# Mutating a minibinder against a Sphingobacterium VRR-NUC domain-containing protein

Target sequence: MTEEQLQAKIFQYMWNYYPSTRRKFFHVANELPNDAEYVLSQVQRHVGSQRWFTILRESIRKRIGMFLSRRRASGIVPGIPDMILINSGRAFGFELKTEEGTVSPAQKEVHKTWSEDGTPVWVIRSLEEYLDVIVSIIGQPEIKKVS

Starting binder sequence: QDRNAAVSVDGVEATVRAFNYNRDEPDKVKLWVEIIRDGVVRGVFVVEVKPGDTATVEVTYKGKTYEITVDLSNYDPKSIRLQPVKVLGVKEVN

Predicted structure:
Amino acid sequence: MTEEQLQAKIFQYMWNYYPSTRRKFFHVANELPNDAEYVLSQVQRHVGSQRWFTILRESIRKRIGMFLSRRRASGIVPGIPDMILINSGRAFGFELKTEEGTVSPAQKEVHKTWSEDGTPVWVIRSLEEYLDVIVSIIGQPEIKKVS
Amino acid sequence: QDRNAAVSVDGVEATVRAFNYNRDEPDKVKLWVEIIRDGVVRGVFVVEVKPGDTATVEVTYKGKTYEITVDLSNYDPKSIRLQPVKVLGVKEVN
């Protein structure tokens, strides 16, 4: 299971079984979408390596680089946890990893900084782990499963 | 769950929960410490401690340092849950 798949499962579970956390549980987009490279690759498959497209592609890449630089300068911070819960005036962080994934140096620095400020961050590697932690933080699901 | 709170001489109360934030580092135990005065949470701290039957940590709240001792004998290190632990004592140190 990929990190993105785990994130989606966690978000959908919280949305479905803890409706009071809607709008209080969210992902911080710490990276901008990489859709531009996909789009450029699809166009290139149709037009090939024509000079006008090579020039356009580099112009587009340069503009995206400037946009990303501006976003970083205006508040994108490397290492912010994947998911944040705001509940009862407190914040909780959840860093999502595959079984093989490691916590990066930037993530470790953010986790340390948040901990010094009294905000815990968990490293979560499965839906089961998340469910165990979230019950310990905010209690049982608000919506009962039909068993 | 604040059943295990203890109060210092000057009326500062503490409650503590323990957890292991990363199952791949089972020897790293975190204490989530809440400092309470007049029934209100006044400060929240997360402090790493060594595993053992007890742990002692210091937190600083409004320029005063408090030493908090907790009983970890019932803490389950195999769980990453937030687990309440008994506070054995809270005292001001300077």
């Amino acid at each position: 299971m990929t990190e993105e798949q785990l994130q989606a499962k966690i978000f959908q579970y919280m949305w479905n079984y803890y409706p009071s956390t809607r709008r209080k549980f969210f992902h911080v987009a710490n990276e901008l979408p990489n859709d531009a490279e996909y789009v450029l690759s699809q166009v290139q498959r149709h037009v090939g390596s024509q000079r006008w497209f090579t020039i356009l592609r580099e112009s587009i890449r340069k503009r995206i680089g400037m946009f990303l630089s501006r976003r970083r300068a205006s508040g994108i911070v490397p290492g912010i946890p994947d998911m944040i819960l705001i509940n009862s005036g407190r914040a909780f962080g959840f860093e999502l990893k595959t079984e093989e994934g490691t916590v990066s140096p930037a993530q470790k620095e953010v986790h340390k900084t948040w901990s010094e400020d009294g905000t815990p961050v968990w490293v979560i590697r499965s839906l089961e782990e998340y469910l165990d932690v979230i019950v310990s933080i905010i209690g049982q699901p608000e919506i009962k499963k039909v068993s | 769950q604040d059943r295990n709170a203890a109060v210092s001489v000057d009326g500062v109360e503490a409650t503590v929960r323990a957890f292991n934030y990363n199952r791949d580092e089972p020897d790293k135990v975190k204490l989530w410490v809440e400092i309470i005065r007049d029934g209100v949470v006044r400060g929240v701290f997360v402090v790493e401690v060594k595993p053992g039957d007890t742990a002692t940590v210091e937190v600083t709240y409004k320029g005063k340092t408090y030493e908090i001792t907790v009983d970890l004998s019932n803490y389950d290190p195999k769980s990453i849950r937030l687990q309440p632990v008994k506070v054995l004592g809270v005292k001001e140190v300077n």

The target was a VRR-NUC domain-containing protein from Sphingobacterium, and the binder was a 94-residue minibinder. All structures and binding effects described here were computed, not measured.

The site on the target had a largely nonpolar centre, formed by Phe92, Pro120, Trp122 and Val123, and a charged rim that included Arg90, Arg125, Glu129 and Asp132. The binder met it with three strands and two loops. Each round mutated the best design so far, called the reference, beginning with the starting binder.

## 1. Val44→Thr/Arg81→Gly

Binder Val44, in the third strand, rested on target Gly118. Binder Arg81, in a loop, lay against target Ser136 and formed a salt bridge with Asp132. According to the prediction, the double mutant bound far better than the starting design, and it became the reference.

Thr44 hydrogen-bonded to the backbone of target Gly118, Gly81 gave up the salt bridge, and binder Trp32 gained contact with target Pro120. The added hydroxyl may have helped, or glycine may have let the loop settle, but the two effects were not separated.

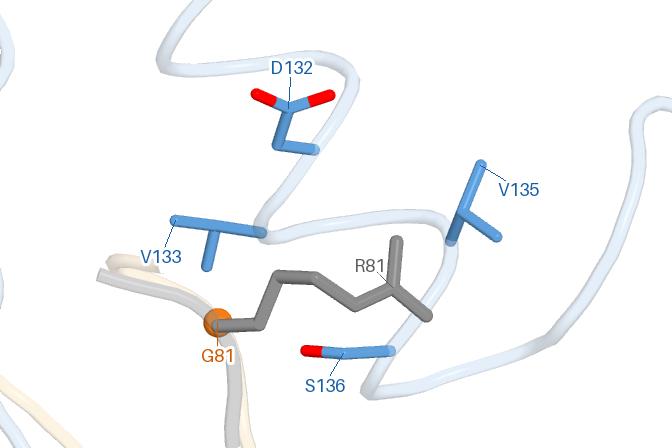
Binder Arg81→Gly near target Asp132, Val133 and Ser136, with the old side chain in gray, the new one in orange and target residues in blue. Here and below, any dashes link polar atoms that lie close in one sampled model; the text goes by what most predictions agree on, which may be fewer bonds.

## 2. Phe19→Val

Binder Phe19, in the first strand, lay against target Pro120 and Trp122. Valine here sent predicted binding far below that of the reference, and it was not kept.

The variant could not be placed reliably on the target. A short, branched side chain probably could not fill the space that the ring had occupied.

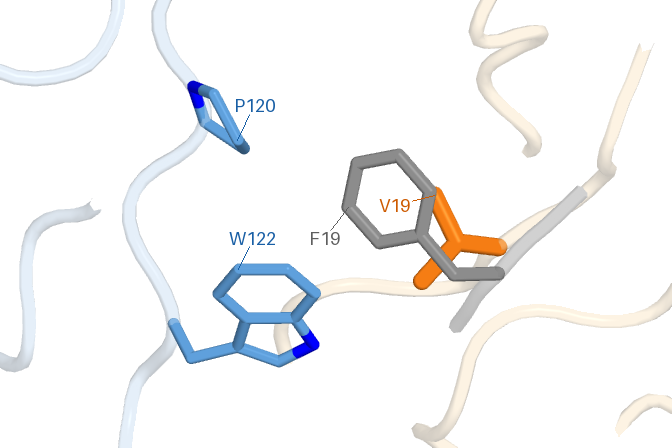
Binder Phe19→Val with target Pro120 and Trp122.

## 3. Trp32→Phe/Leu82→Tyr

Binder Trp32, in the second strand, covered target Arg90, Phe92 and Pro120 and hydrogen-bonded to the Gly118 backbone. Binder Leu82, in a loop, touched target Trp122, Ser136 and Ile137, with a backbone hydrogen bond to Ser136. In this variant, the modelled association was far weaker than in the reference, and both mutations were dropped.

No dependable binding geometry emerged. Phenylalanine lacks the indole hydrogen-bond donor, and tyrosine may have been too bulky for the leucine's place, so either could have been responsible.

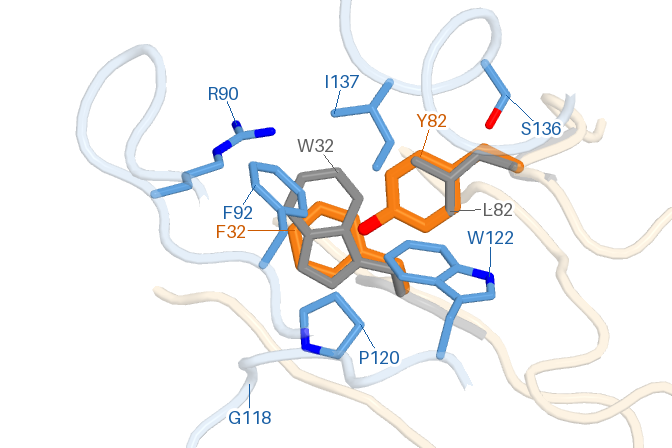
Binder Trp32→Phe/Leu82→Tyr with target Arg90, Phe92, Pro120, Trp122, Ser136 and Ile137.

## 4. Arg23→His/Phe45→Leu

Binder Arg23, in a loop, formed a salt bridge with target Glu129, while binder Phe45, in the third strand, only grazed target Gly118. Following these mutations, the complex was predicted to be far less stable, so the reference stood.

The binder's position was too uncertain to assign contacts. Histidine is shorter than arginine and mostly neutral, which makes a lost salt bridge plausible, although the change in the strand could also have mattered.

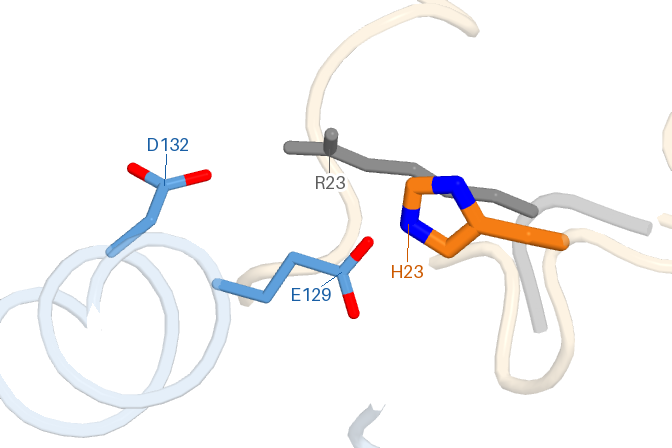
Binder Arg23→His with target Glu129 and Asp132.

## 5. Asn22→Asp

Binder Asn22, in the same loop as Arg23, leaned on target Val123. Modelled in complex with the target, the aspartate variant appeared to be a stronger binder and became the reference.

Asp22 kept that contact and added a salt bridge with target Arg125. Next door, binder Tyr21 gained a hydrogen bond to target His111 and packing against His111 and Val121. The likely benefit was a complementary charge with almost no change in shape.

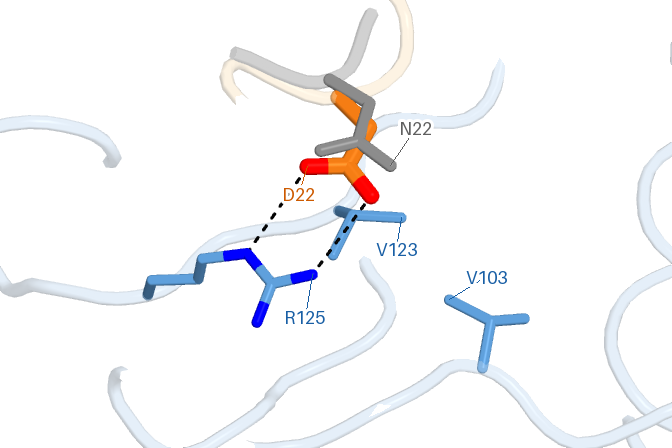
Binder Asn22→Asp with target Val103, Val123 and Arg125.

## 6. Val46→Ile

Binder Val46, in the third strand, nestled among target Ser115, Gly118, Thr119 and Pro120. The prediction had the isoleucine variant binding worse than the reference, and valine stayed.

Of those partners, Ile46 retained only Pro120. Binder Phe19 lost target Pro120, and binder Tyr21 switched its hydrogen bond from target His111 to Ser115. The extra carbon seemed to have shifted the interface, at a cost that new contacts elsewhere did not repay.

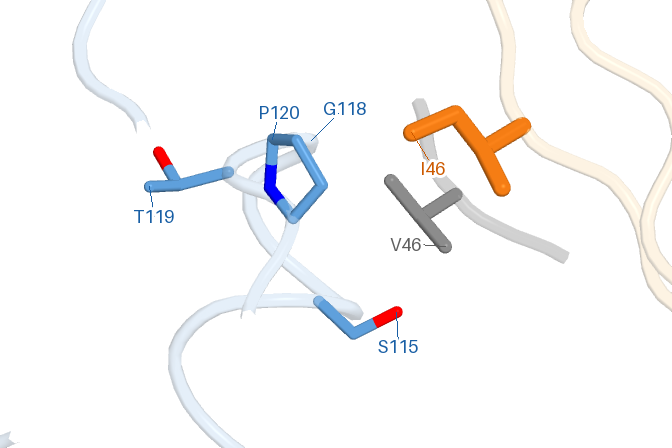
Binder Val46→Ile with target Ser115, Gly118, Thr119 and Pro120.

## 7. Glu34→Asp/Gly43→Arg

Binder Glu34, in the second strand, formed a salt bridge with target Arg90, while binder Gly43, in the third, had no consistent partner. With both mutated, predicted binding went up, and the pair was carried forward.

Asp34 preserved the salt bridge, Arg43 hydrogen-bonded to the backbone of target Glu116, and the backbones of binder Val46 and target Ser115 gained a hydrogen bond. The sheet may have seated more closely, though neither mutation could be credited alone.

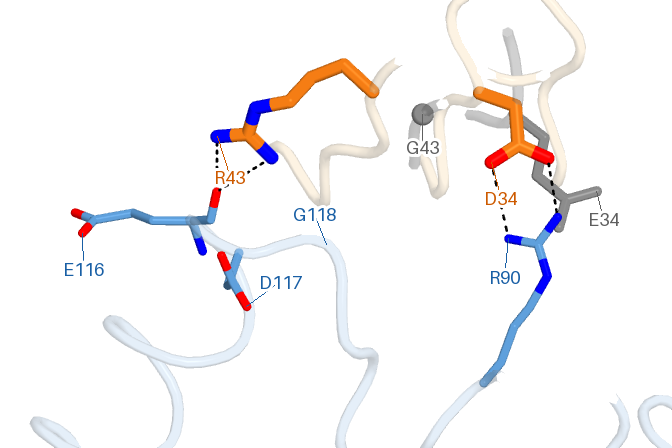
Binder Glu34→Asp/Gly43→Arg with target Arg90, Glu116, Asp117 and Gly118.

## 8. Asp2→Pro/Trp32→Gln

Binder Asp2, near the N-terminus, made no lasting contact, whereas binder Trp32 still spanned target Arg90, Phe92, Gly118 and Pro120. In this variant, the computed interaction was far weaker than in the reference, and neither mutation was kept.

Pro2 also found no partner, and Gln32 merely brushed the patch that tryptophan had covered. Losing the broad aromatic face was the likelier cause, although an effect of proline could not be excluded.

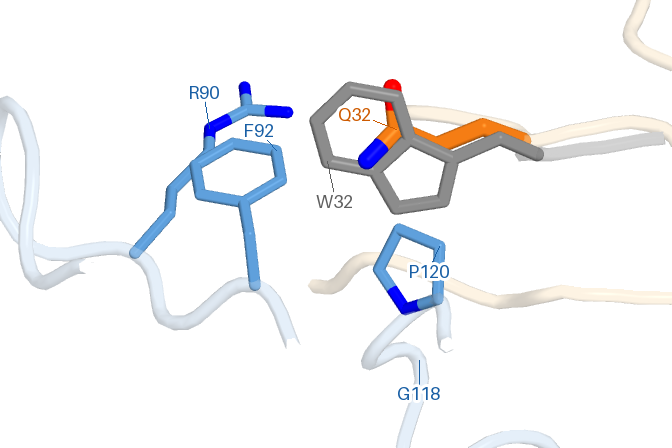
Binder Trp32→Gln with target Arg90, Phe92, Gly118 and Pro120.

## 9. Ser8→Val/Trp32→Leu

Binder Ser8, in a loop, had no regular contact with the target, and binder Trp32 occupied the same patch as before. Following these mutations, the modelled complex was less stable, and the reference was unchanged.

Val8 did not engage the target, while Leu32 touched only target Pro120. The backbone hydrogen bond between binder Val46 and target Ser115 also disappeared. Hydrophobicity alone seemed not to replace the indole's reach and hydrogen bond, though the second mutation again left some doubt.

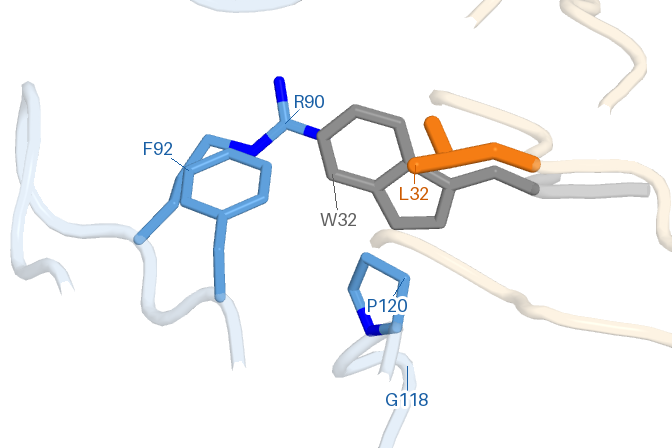
Binder Trp32→Leu with target Arg90, Phe92, Gly118 and Pro120.

## 10. Val46→Ile

This mutation recurred in a reference where binder Val46 touched target Ser115, Gly118 and Pro120 and had its backbone hydrogen bond to Ser115. According to the prediction, the variant bound far worse, and it was set aside.

Ile46 lost both the packing and the hydrogen bond with target Ser115. Binder Phe19 again left target Pro120, and binder Tyr21 stopped packing against target Val123. As in round 6, added bulk appeared to disturb the neighbours.

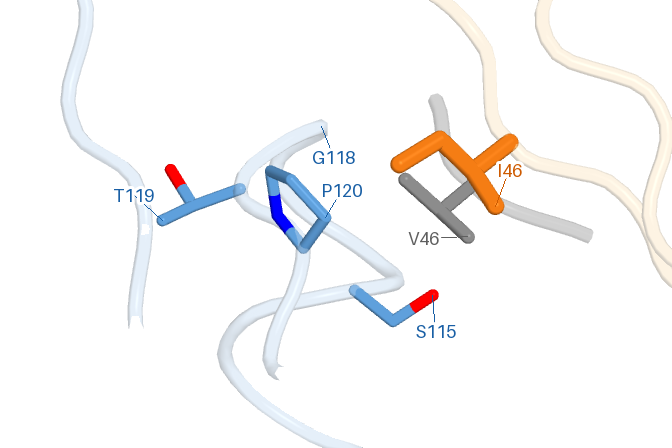
Binder Val46→Ile beside target Ser115, Gly118, Thr119 and Pro120.

## 11. Val46→Leu

Binder Val46, still seated against target Ser115, Gly118 and Pro120, was next changed to leucine. Predicted binding fell steeply relative to the reference, and valine was retained.

Leu46 touched all three and target Thr119 too, but the backbone hydrogen bond to Ser115 was gone, as was the bond from binder Trp32 to target Gly118. Both larger side chains had now fared poorly, suggesting that the space suited valine's size.

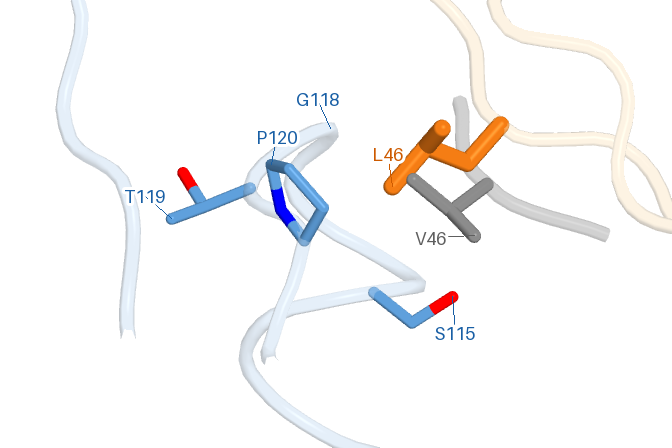
Binder Val46→Leu with target Ser115, Gly118, Thr119 and Pro120.

## 12. Phe19→Ala

The ring of binder Phe19 sat on target Pro120 and Trp122. Modelled with the target, the alanine variant appeared to be a far weaker binder and was discarded.

Ala19 scarcely reached Trp122. Binder Tyr21 picked up both of the ring's former partners but lost its packing on target Val123. Together with round 2, this suggested that position 19 needed a large nonpolar side chain.

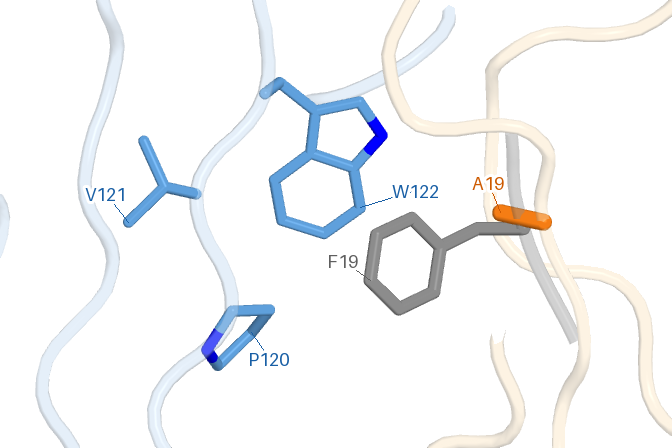
Binder Phe19→Ala with target Pro120, Val121 and Trp122.

## 13. Phe45→His

Binder Phe45 made only glancing contact with target Ser115, Glu116 and Gly118. The histidine variant was predicted to bind about as well as the reference, which stayed in place.

His45 was similarly peripheral, probably explaining the tolerance. The hydrogen bond from binder Arg43 to target Glu116 vanished without evident cost.

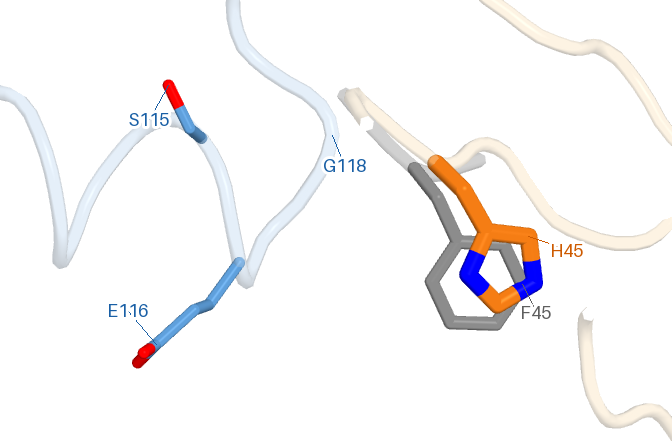
Binder Phe45→His with target Ser115, Glu116 and Gly118.

## 14. Asn20→Lys

Binder Asn20, in the loop after Phe19, only skimmed target Trp122. Lysine here raised predicted binding, and the variant became the reference.

Lys20 made equally little contact. In the other loop, binder Ser79 and the Ile80 backbone gained hydrogen bonds to target Asp132, while binder Arg43 lost its bond to target Glu116. The benefit may have been indirect, since the lysine's own contacts did not explain it.

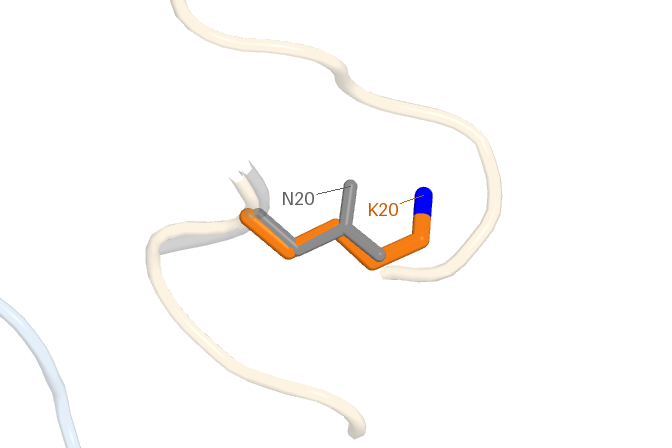
Binder Asn20→Lys, with no target residue near enough to be drawn.

## 15. Asp24→Phe

Binder Asp24, in a loop, lay against target Arg125 and formed a salt bridge with it. In the phenylalanine variant, the modelled association was about as strong as in the reference, and the mutation was not adopted.

Phe24 rested on target Glu99 and Arg125, and binder Arg23 no longer sat close to the like charge of Arg125. New packing and reduced repulsion may have offset the lost salt bridge.

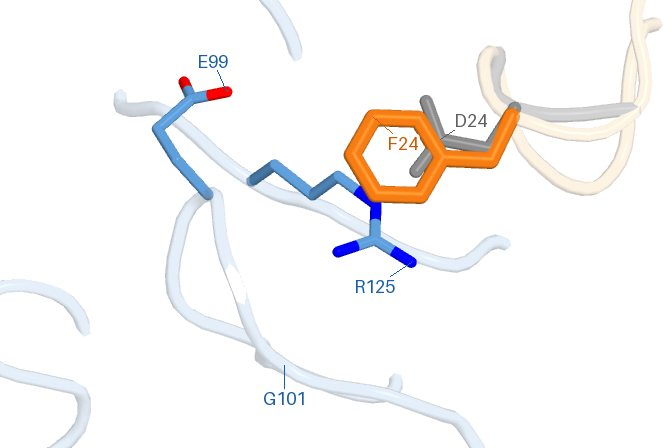
Binder Asp24→Phe with target Glu99, Gly101 and Arg125.

## 16. Phe45→Met

Binder Phe45 lay at the fringe of target Ser115 and Gly118. Following the change to methionine, the complex was predicted to be about equally stable, and phenylalanine stayed.

Met45 only brushed target Ser115, Glu116 and Gly118. As with histidine, the side chain seemed to contribute little directly.

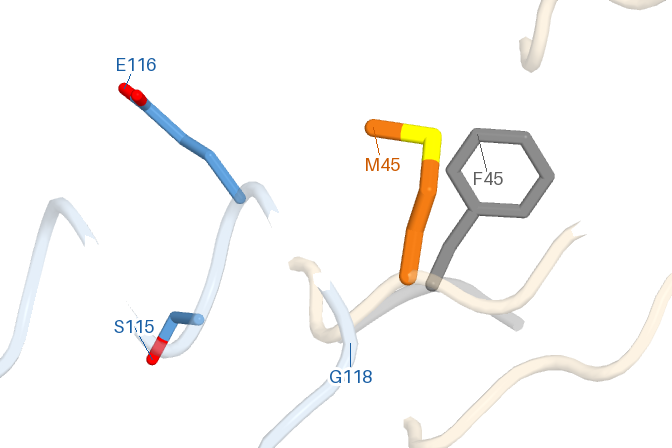
Binder Phe45→Met with target Ser115, Glu116 and Gly118.

## The final design

The best design was the reference from round 14, carrying Asn20→Lys/Asn22→Asp/Glu34→Asp/Gly43→Arg/Val44→Thr/Arg81→Gly. It was predicted to bind far better than the starting binder, and its interface was modelled with confidence.

Final binder sequence: QDRNAAVSVDGVEATVRAFKYDRDEPDKVKLWVDIIRDGVVRRTFVVEVKPGDTATVEVTYKGKTYEITVDLSNYDPKSIGLQPVKVLGVKEVN

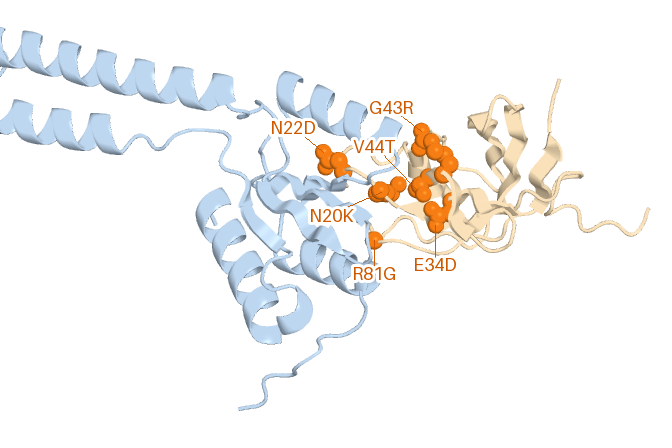
The whole final complex, with the target in pale blue, the binder in pale orange and the side chains that differ from the start as orange spheres.

## What this target wants from a binder

The predictions favored a closely fitted nonpolar core around target Pro120 and Trp122. On the binder, this meant a large ring at position 19 and a compact valine at 46. Tryptophan also appeared preferred at 32, although it was never changed alone. Binder Tyr21, Ile80 and Leu82 extended this core with packing and backbone hydrogen bonds.

At the rim, the predictions favored aspartate at binder position 22, facing target Arg125. The best models also kept an acid at 34 for target Arg90 and arginine at 23 for target Glu129. Binder Thr44 with Gly81, and Asp34 with Arg43, were supported only as pairs, while Lys20 helped for unclear reasons. Position 24 tolerated phenylalanine, and position 45 tolerated histidine or methionine.

The predictions argued against shrinking binder Phe19 or enlarging Val46 and, less directly, against replacing Trp32, Arg23 or Leu82. Overall, they favored preserving the core and adjusting charge and hydrogen bonding around it.